# Substitutions in a minibinder against a RimJ/RimL acetyltransferase

The target is a protein N-acetyltransferase of the RimJ/RimL family from Eubacteriales.

Target sequence: MKLEKFSDKDKGLYKELVFNEEAMKMNLGRAFTKEEAEMFFQAVLEQNAEEGVLGFYKVCVSDSGEDEFIGMGALNDNEEFGAVEIEYMLLPKFWNRGLGTELAKILIAMSKDSGYERVVAITDPDNTYSKKILAKEGFSLAKEYVNDDGEPAELYMM

Starting binder sequence: RRRRSEAFDRFFDALESVIDAAEELPDEDDEDRIRALEELVDAGDYSDSLKDFLKEVVENSNPDELRRYSRIIRDMRNFRELLF

Computed backbone of the complex, before any changes:
């Protein structure tokens, strides 16, 4: 599995992911519009221009020497906990194949080069797949809260 | 030292600042409104690429479209993990 920061050339791959209704369902509840995708991608490029491990990564797997795009990973600053936050999202055809667990492990390993001692992840309480991965990787529930949109959220920490 | 994953958040903070400033300006003179907003963008502590993007938004968006972007920004800040 290979991670590389998104750059300008990768806009098409990024759009494939964020225009996918099923992939976006547990996050935004819907796919991005064209305008939303353009704005978010500019924010991705601004973050990715900064030095260090923080940013948004295209995720590929190699099969017979060909790289296949499977989704996105991210490492972001969580100021409240003084920690690095891991985020991930895969295209639906790659779900339930152990690839999410592999990606989470890589993001956790990368986080150790961030200068932060702690790693956090935020998920919907109903996202049982994400919670199983977090538990397996040694995360514990640290906070239950209601986010700015009035929806329940859970913060996990390791 | 000056960095958090905040380049992402700084982008949306900058865009919100432009939208808020646009709401304080008269709607009836697009040319003067656009000029004032672009001067505010140029005065900001932004990267050249961010300034270019913000000016493009100002030039190509009417006040109603700018207000809609506030909802879009809120949704994008709440971007979360998905199923595997």
């Amino acid at each position: 599995m290979k991670l590389e920061k998104f750059s300008d050339k990768d806009k098409g791959l990024y759009k494939e992911l964020v225009f996918n209704e099923e992939a976006m369902k547990m996050n935004l509840g819907r796919a991005f519009t064209k305008e939303e995708a353009e704005m978010f991608f500019q924010a991705v490029l601004e973050q990715n221009a900064e030095e260090g491990v923080l940013g948004f990564y295209k995720v590929c797997v190699s099969d017979s020497g060909e790289d296949e795009f499977i989704g996105m990973g991210a490492l972001n600053d969580n100021e409240e906990f003084g920690a690095v936050e891991i985020e991930y999202m895969l295209l639906p055809k790659f779900w339930n194949r152990g690839l999410g667990t592999e990606l989470a492990k890589i993001l956790i390993a990368m986080s150790k080069d961030s200068g932060y001692e702690r790693v956090v992840a935020i998920t919907d309480p109903d996202n049982t797949y994400s919670k199983k991965i977090l538990a397996k990787e040694g995360f514990s529930l640290a906070k239950e809260y209601v986010n700015d949109d009035g929806e329940p959220a859970e913060l996990y920490m390791m | 030292r000056r960095r958090r994953s905040e380049a992402f958040d700084r982008f949306f903070d900058a865009l919100e600042s432009v939208i808020d400033a646009a709401e304080e300006l008269p709607d009836e003179d697009d040319e003067d409104r656009i000029r004032a907003l672009e001067e505010l963008v140029d005065a900001g502590d932004y990267s050249d690429s961010l300034k270019d993007f913000l000016k493009e938004v100002v030039e190509n968006s009417n006040p109603d479209e700018l207000r809609r972007y506030s909802r879009i920004i809120r949704d994008m800040r709440n971007f979360r993990e998905l199923l595997f």

Binding was never measured, and every structure and outcome described here is a computational prediction.

## 1. F84L

The binder's C-terminal F84 rests against target Y88, Y129, S130 and I133. Substituting leucine leaves the ranking essentially unchanged, and the starting design remains the current lead. L84 retains only Y88, suggesting that the wider reach of the ring contributes little.

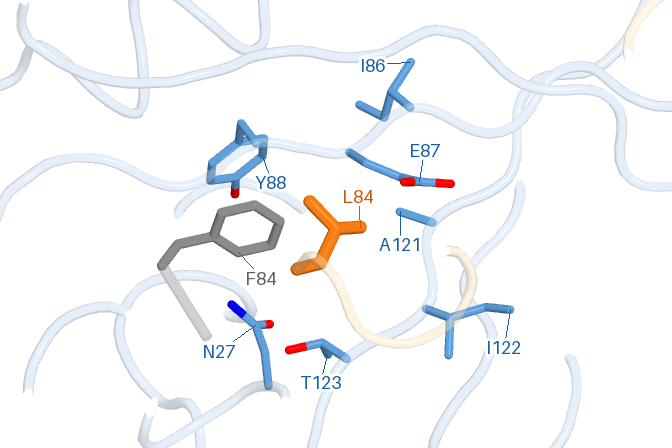
F84L near target E87, Y88 and I122, with the old binder overlaid on the new pose, the old side chain gray, the new one orange and target residues blue. The close-ups each come from a single predicted structure, whose polar contacts are dashed; only those that persist from model to model count as bonds in the text.

## 2. Y69F

Y69, on the binder's fourth helix, lies against target M39. The Y69F mutant ranks level with the current lead and is set aside. F69 keeps M39 and also meets target E35, so the hydroxyl appears dispensable.

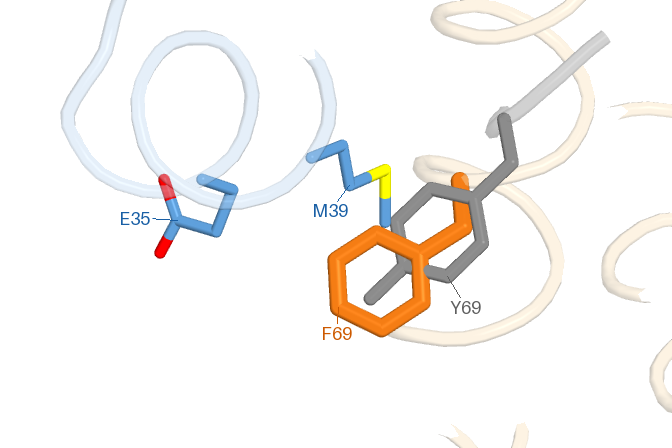
Y69F beside target E35 and M39.

## 3. Y69L and N78Q

Leucine replaces binder Y69, the neighbor of target M39, while glutamine replaces N78, which hydrogen-bonds to target D149. Predicted binding is about the same, and neither substitution is kept. In a shifted pose, L69 touches target E36 and M39, and Q78 forms a backbone hydrogen bond with target N27. The new contacts may simply offset the old.

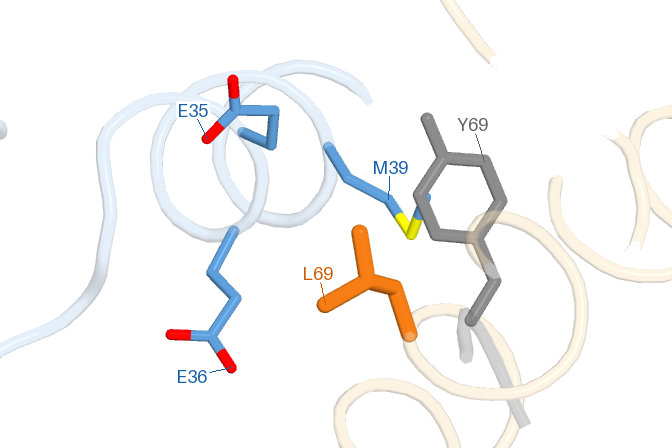
Y69L with target E35, E36 and M39.

## 4. I72L and L82I

Binder I72 contacts target E36 and M39 from the fourth helix, and L82, in the C-terminal tail, contacts target M89. Exchanging each for its isomer has no appreciable effect on rank, so the current lead stands. The pose moves, with L72 keeping both partners and I82 turning to target N27. Binder F84 takes over M89, perhaps compensating.

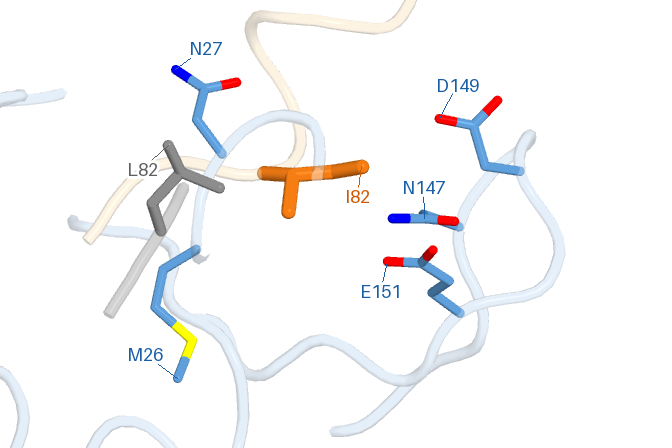
L82I near target N27, D149 and E151, with the old binder overlaid on the new pose.

## 5. E81R and L82R

In the binder's tail, E81 only grazes target M26, N27, Y88 and I122, while L82 leans on target M89. Changing both to arginine is predicted to stabilize the complex, and this mutant becomes the current lead.

The binder repositions, and R82 forms salt bridges with target D149 and E151 and a hydrogen bond to the backbone of N27. R81 makes only marginal contact. A more positive tail plausibly suits this acidic region, although neither substitution can be credited alone.

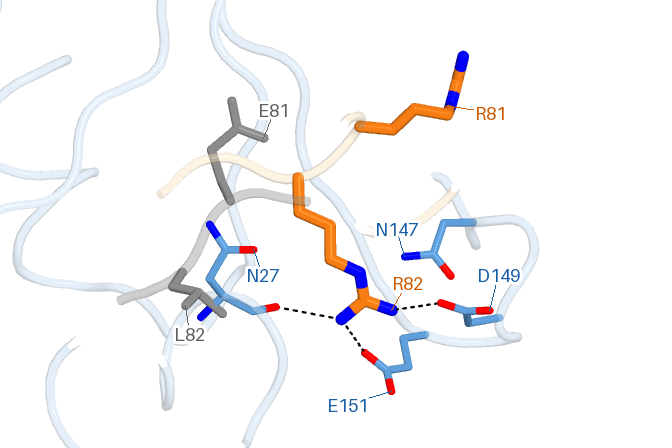
L82R and E81R near target N27, D149 and E151, with the old binder overlaid on the new pose.

## 6. F8N

F8, on the binder's first helix, sits against target F40, A43 and F56. The asparagine mutant is a poorer predicted binder and is discarded. N8 holds only F56, and a small polar amide probably covers this hydrophobic patch less well than a ring.

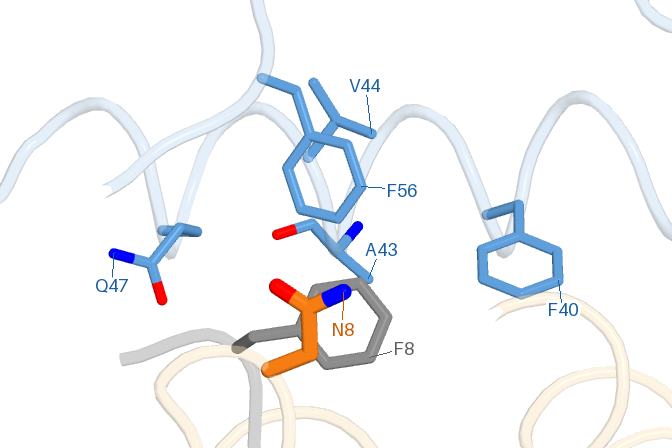
F8N among target F40, A43 and F56.

## 7. R3M and F53Q

Binder R3, in the N-terminal loop, touches target E79, and F53, on the third helix, touches target Q42. The double mutant ranks far lower and is rejected. It cannot be placed reliably on the target, so its contacts offer no explanation. Losing a positive charge near an acidic surface could matter, as could losing a ring that may support the binder's fold, but the effects cannot be separated.

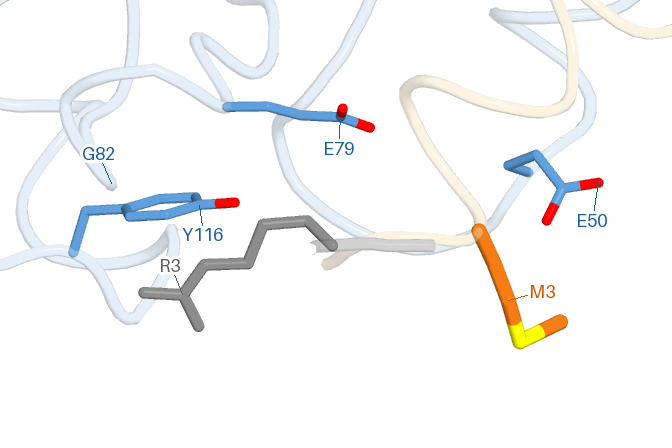
R3M near target E50 and E79, with the mutant overlaid on the earlier design's pose.

## 8. R80E

Binder R80, in the tail, lies at the margin of target N76, D77 and E87. Reversing its charge is predicted to make little difference, and arginine is retained. E80 hydrogen-bonds to target Y145 and touches N147 but also approaches the acidic D148, so attraction and repulsion may cancel.

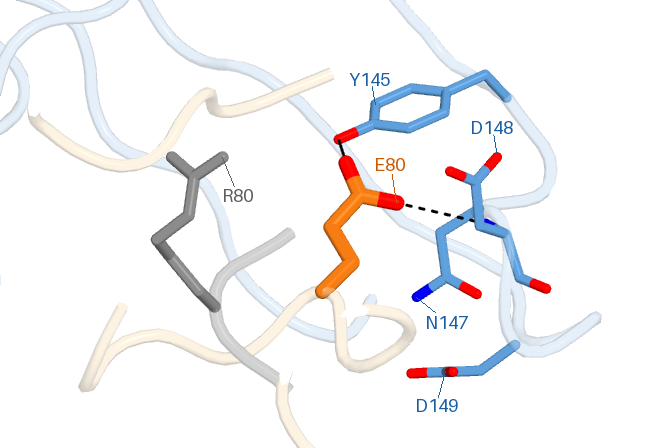
R80E near target Y145, N147 and D148, with the old binder overlaid on the new pose.

## 9. M76A

From the binder's fourth helix, M76 reaches target F32, E36 and F40. Truncation to alanine is predicted to destabilize the complex and is not carried forward. A76 touches only F40, and a methyl group probably leaves unfilled the space that the long, flexible methionine occupies.

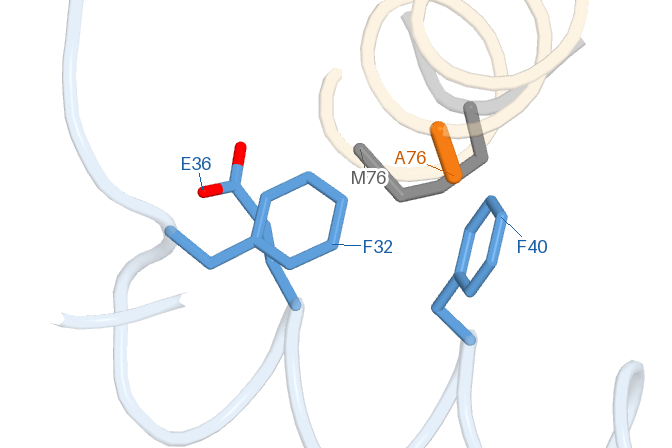
M76A facing target F32, E36 and F40.

## 10. F11V

Binder F11, on the first helix, spans target M39, Q42, A43 and E46. With valine in its place the mutant ranks far higher and becomes the current lead.

V11 contacts target Q42 and A43, and the pose shifts. Binder A7 now meets target E46, binder R10 forms a salt bridge with that same glutamate, and binder S49 moves its hydrogen bond from E46 to Q42. The ring may have been too bulky here, with the smaller side chain letting the binder settle more favorably against the target helix.

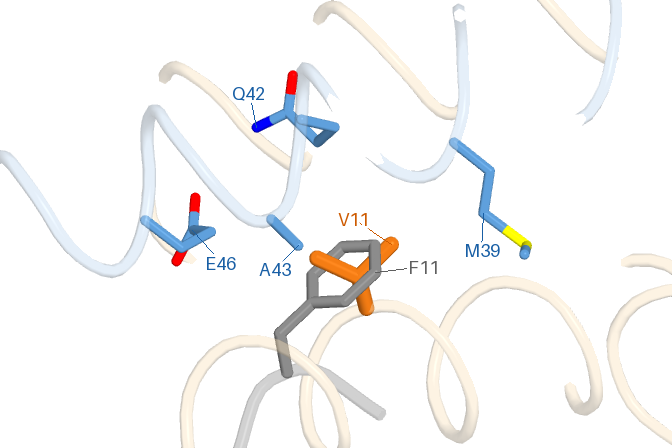
F11V against target M39, Q42, A43 and E46.

## 11. F79M and F84L

In the binder's tail, F79 now adjoins target D149, and F84 contacts target M72, E87 and M89. The F79M and F84L mutant is neither a better nor a poorer predicted binder, leaving the current lead in place. Both new side chains merely skim the target, which suggests that the aromatic contacts of the tail carry little weight.

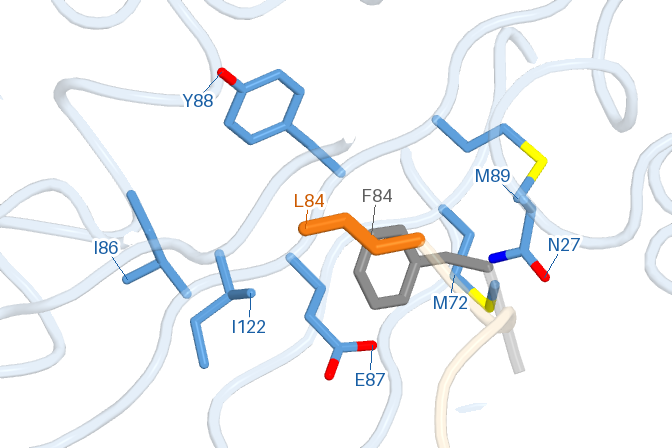
F84L near target N27, M72, E87 and M89.

## 12. R1S

The binder's N-terminal R1 has no consistent partner on the target. Serine leaves the rank about where it was and is not adopted. S1 only brushes target D148, as might be expected of a loosely held terminus.

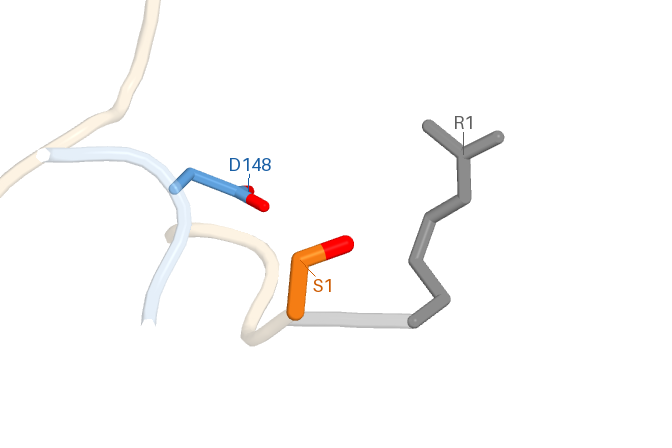
R1S near target D148, with the old binder overlaid on the new pose.

## 13. F79S

Binder F79, next to target D149, is now changed alone, to serine. The mutant is a better predicted binder and takes over as the current lead.

S79 scarcely reaches D149, while binder L50 gains contact with target E46. A small polar residue may suit this acidic neighborhood better than a large hydrophobic one, consistent with the lack of gain from the mutant carrying methionine. The contacts themselves explain little.

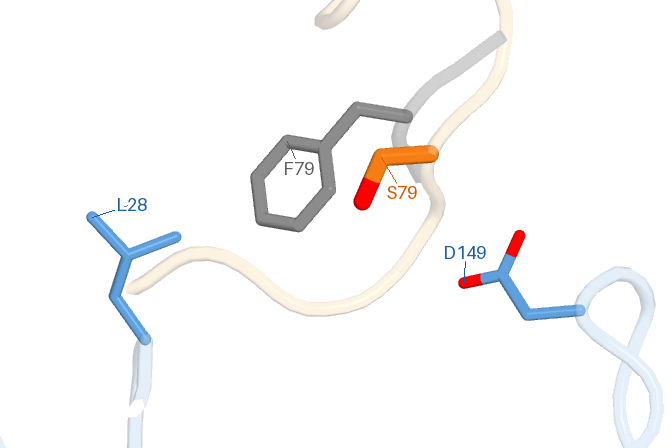
F79S near target L28 and D149.

## 14. R1K and Y69L

Binder R1 lies at the edge of target D148, and Y69 rests on target E35 and M39. Together, R1K and Y69L rank lower, and both are dropped.

K1 touches target E80, and L69 keeps E35 but loses M39. The salt bridges from binder R10 to target E46 and from binder E65 to target K34 also disappear. Leucine was tolerated in mutant 3, where it still reached M39, so that lost contact may matter, although R1K cannot be excluded as a cause.

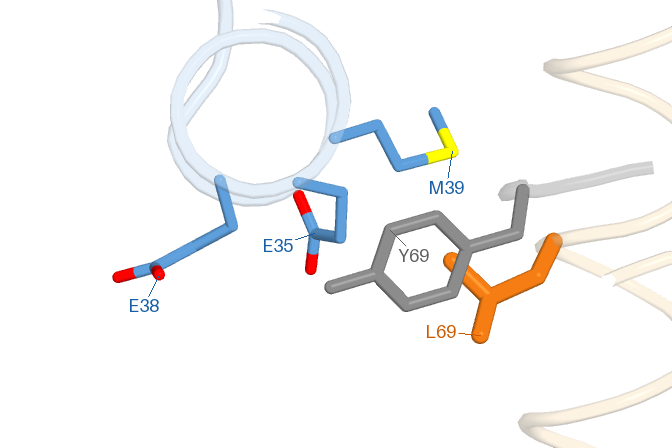
Y69L beside target E35, E38 and M39.

## 15. S47P

S47, in the loop before the binder's third helix, hydrogen-bonds to target E46. Proline is predicted to destabilize the complex, so serine stays. P47 makes only glancing contact with E46, which also loses binder R10 and L50 as partners. Lacking both a hydroxyl and a backbone NH, proline cannot donate a hydrogen bond, and its rigidity may also disturb the loop.

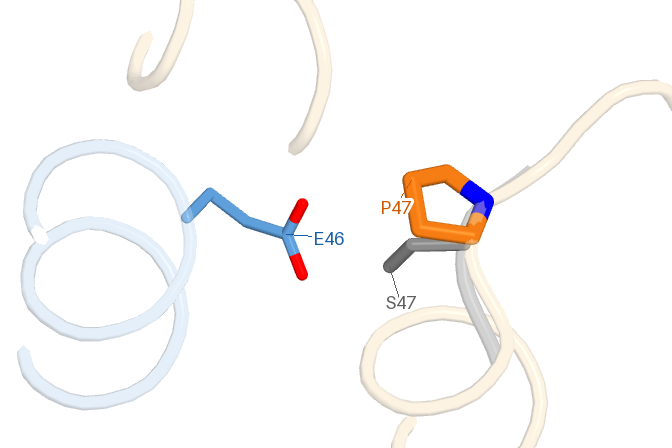
S47P next to target E46.

## 16. L15G

L15, on the binder's first helix, touches target M39. The glycine mutant ranks alongside the current lead without replacing it. G15 has no lasting target contact, but binder F53 now meets M39 and may compensate. Binder L50 again loses its contacts, so these seem inessential.

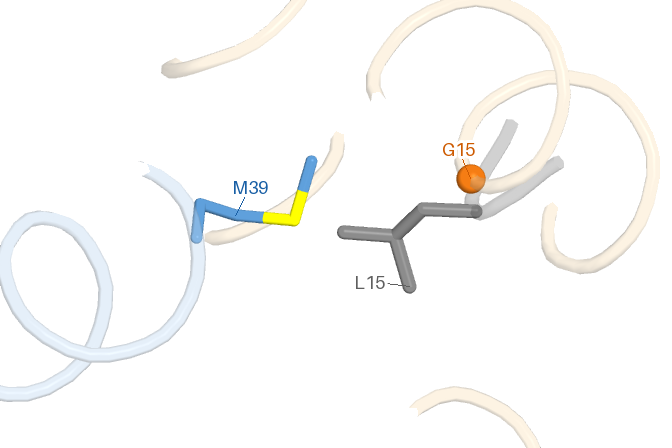
L15G near target M39.

## 17. F8H and E65L

Binder F8 covers target F40, A43 and F56, while E65, on the fourth helix, forms a salt bridge with target K34 close to the like-charged E35. The paired substitutions leave predicted stability much the same and are not retained.

Unlike asparagine, H8 preserves contact with F40 and A43, perhaps because it keeps a flat ring. L65 rests against E35, giving up an attraction and a repulsion together.

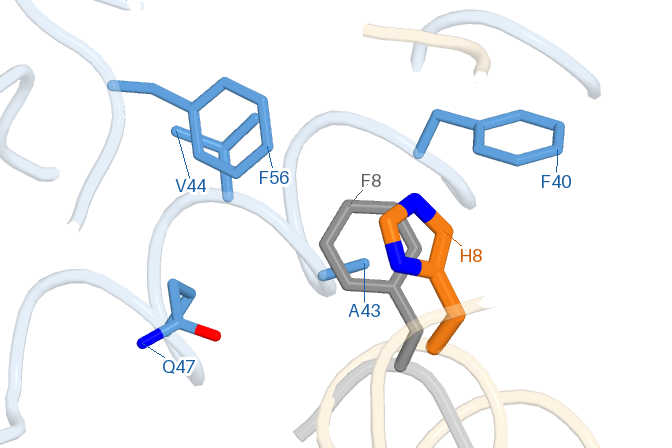
F8H among target F40, A43 and F56.

## 18. I72T and L83I

Binder I72 contacts target E35, E36, M39 and F40, whereas L83, in the tail, only just reaches target N27 and F32. The I72T and L83I mutant shows no clear change in rank, and the current lead is kept. T72 holds E36 and M39, while I83 engages F32 and F40, possibly making up for the smaller threonine.

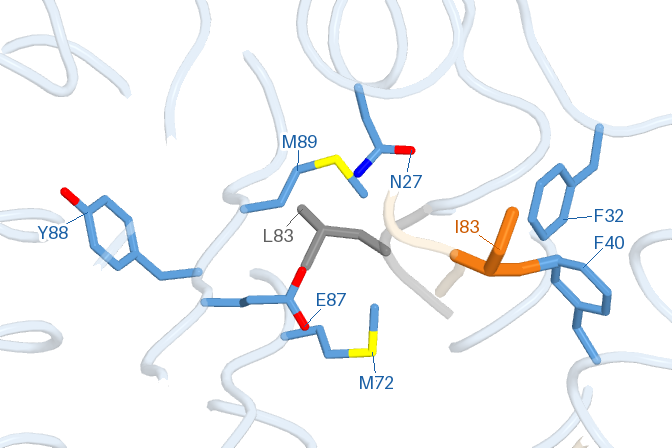
L83I near target N27, F32 and F40.

## The resulting design and the target's preferences

The best design overall is mutant 13, which carries F11V, F79S, E81R and L82R. It ranks far higher than the starting design, and its interface is predicted with confidence.

Final binder sequence: RRRRSEAFDRVFDALESVIDAAEELPDEDDEDRIRALEELVDAGDYSDSLKDFLKEVVENSNPDELRRYSRIIRDMRNSRRRLF

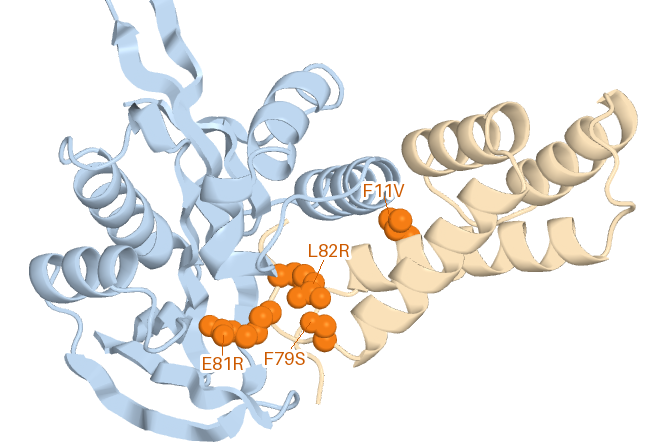
The final complex, with the target pale blue, the binder pale orange and side chains that differ from the start as orange spheres.

The predictions favor a binder centered on the target helix running from K34 to Q47. Its nonpolar face, including M39 and F40, is covered by binder F8, F12, Y69, I72 and M76. Position 8 appears to need a ring and position 76 more bulk than alanine, whereas position 11, opposite target Q42 and A43, does much better with valine than phenylalanine. Position 69 accepts either tyrosine or phenylalanine.

Target E46 is the apparent polar anchor, favoring a positive residue at binder position 10 and a hydrogen-bond donor at 47. In the tail, the predictions prefer serine to phenylalanine at 79 and favor the arginine pair at 81 and 82, although none of these holds a steady target contact in the final model. Positions 15 and 84 seem permissive.

The changes to avoid on this evidence are F8N, M76A and S47P, along with the combinations of R1K with Y69L and, above all, R3M with F53Q.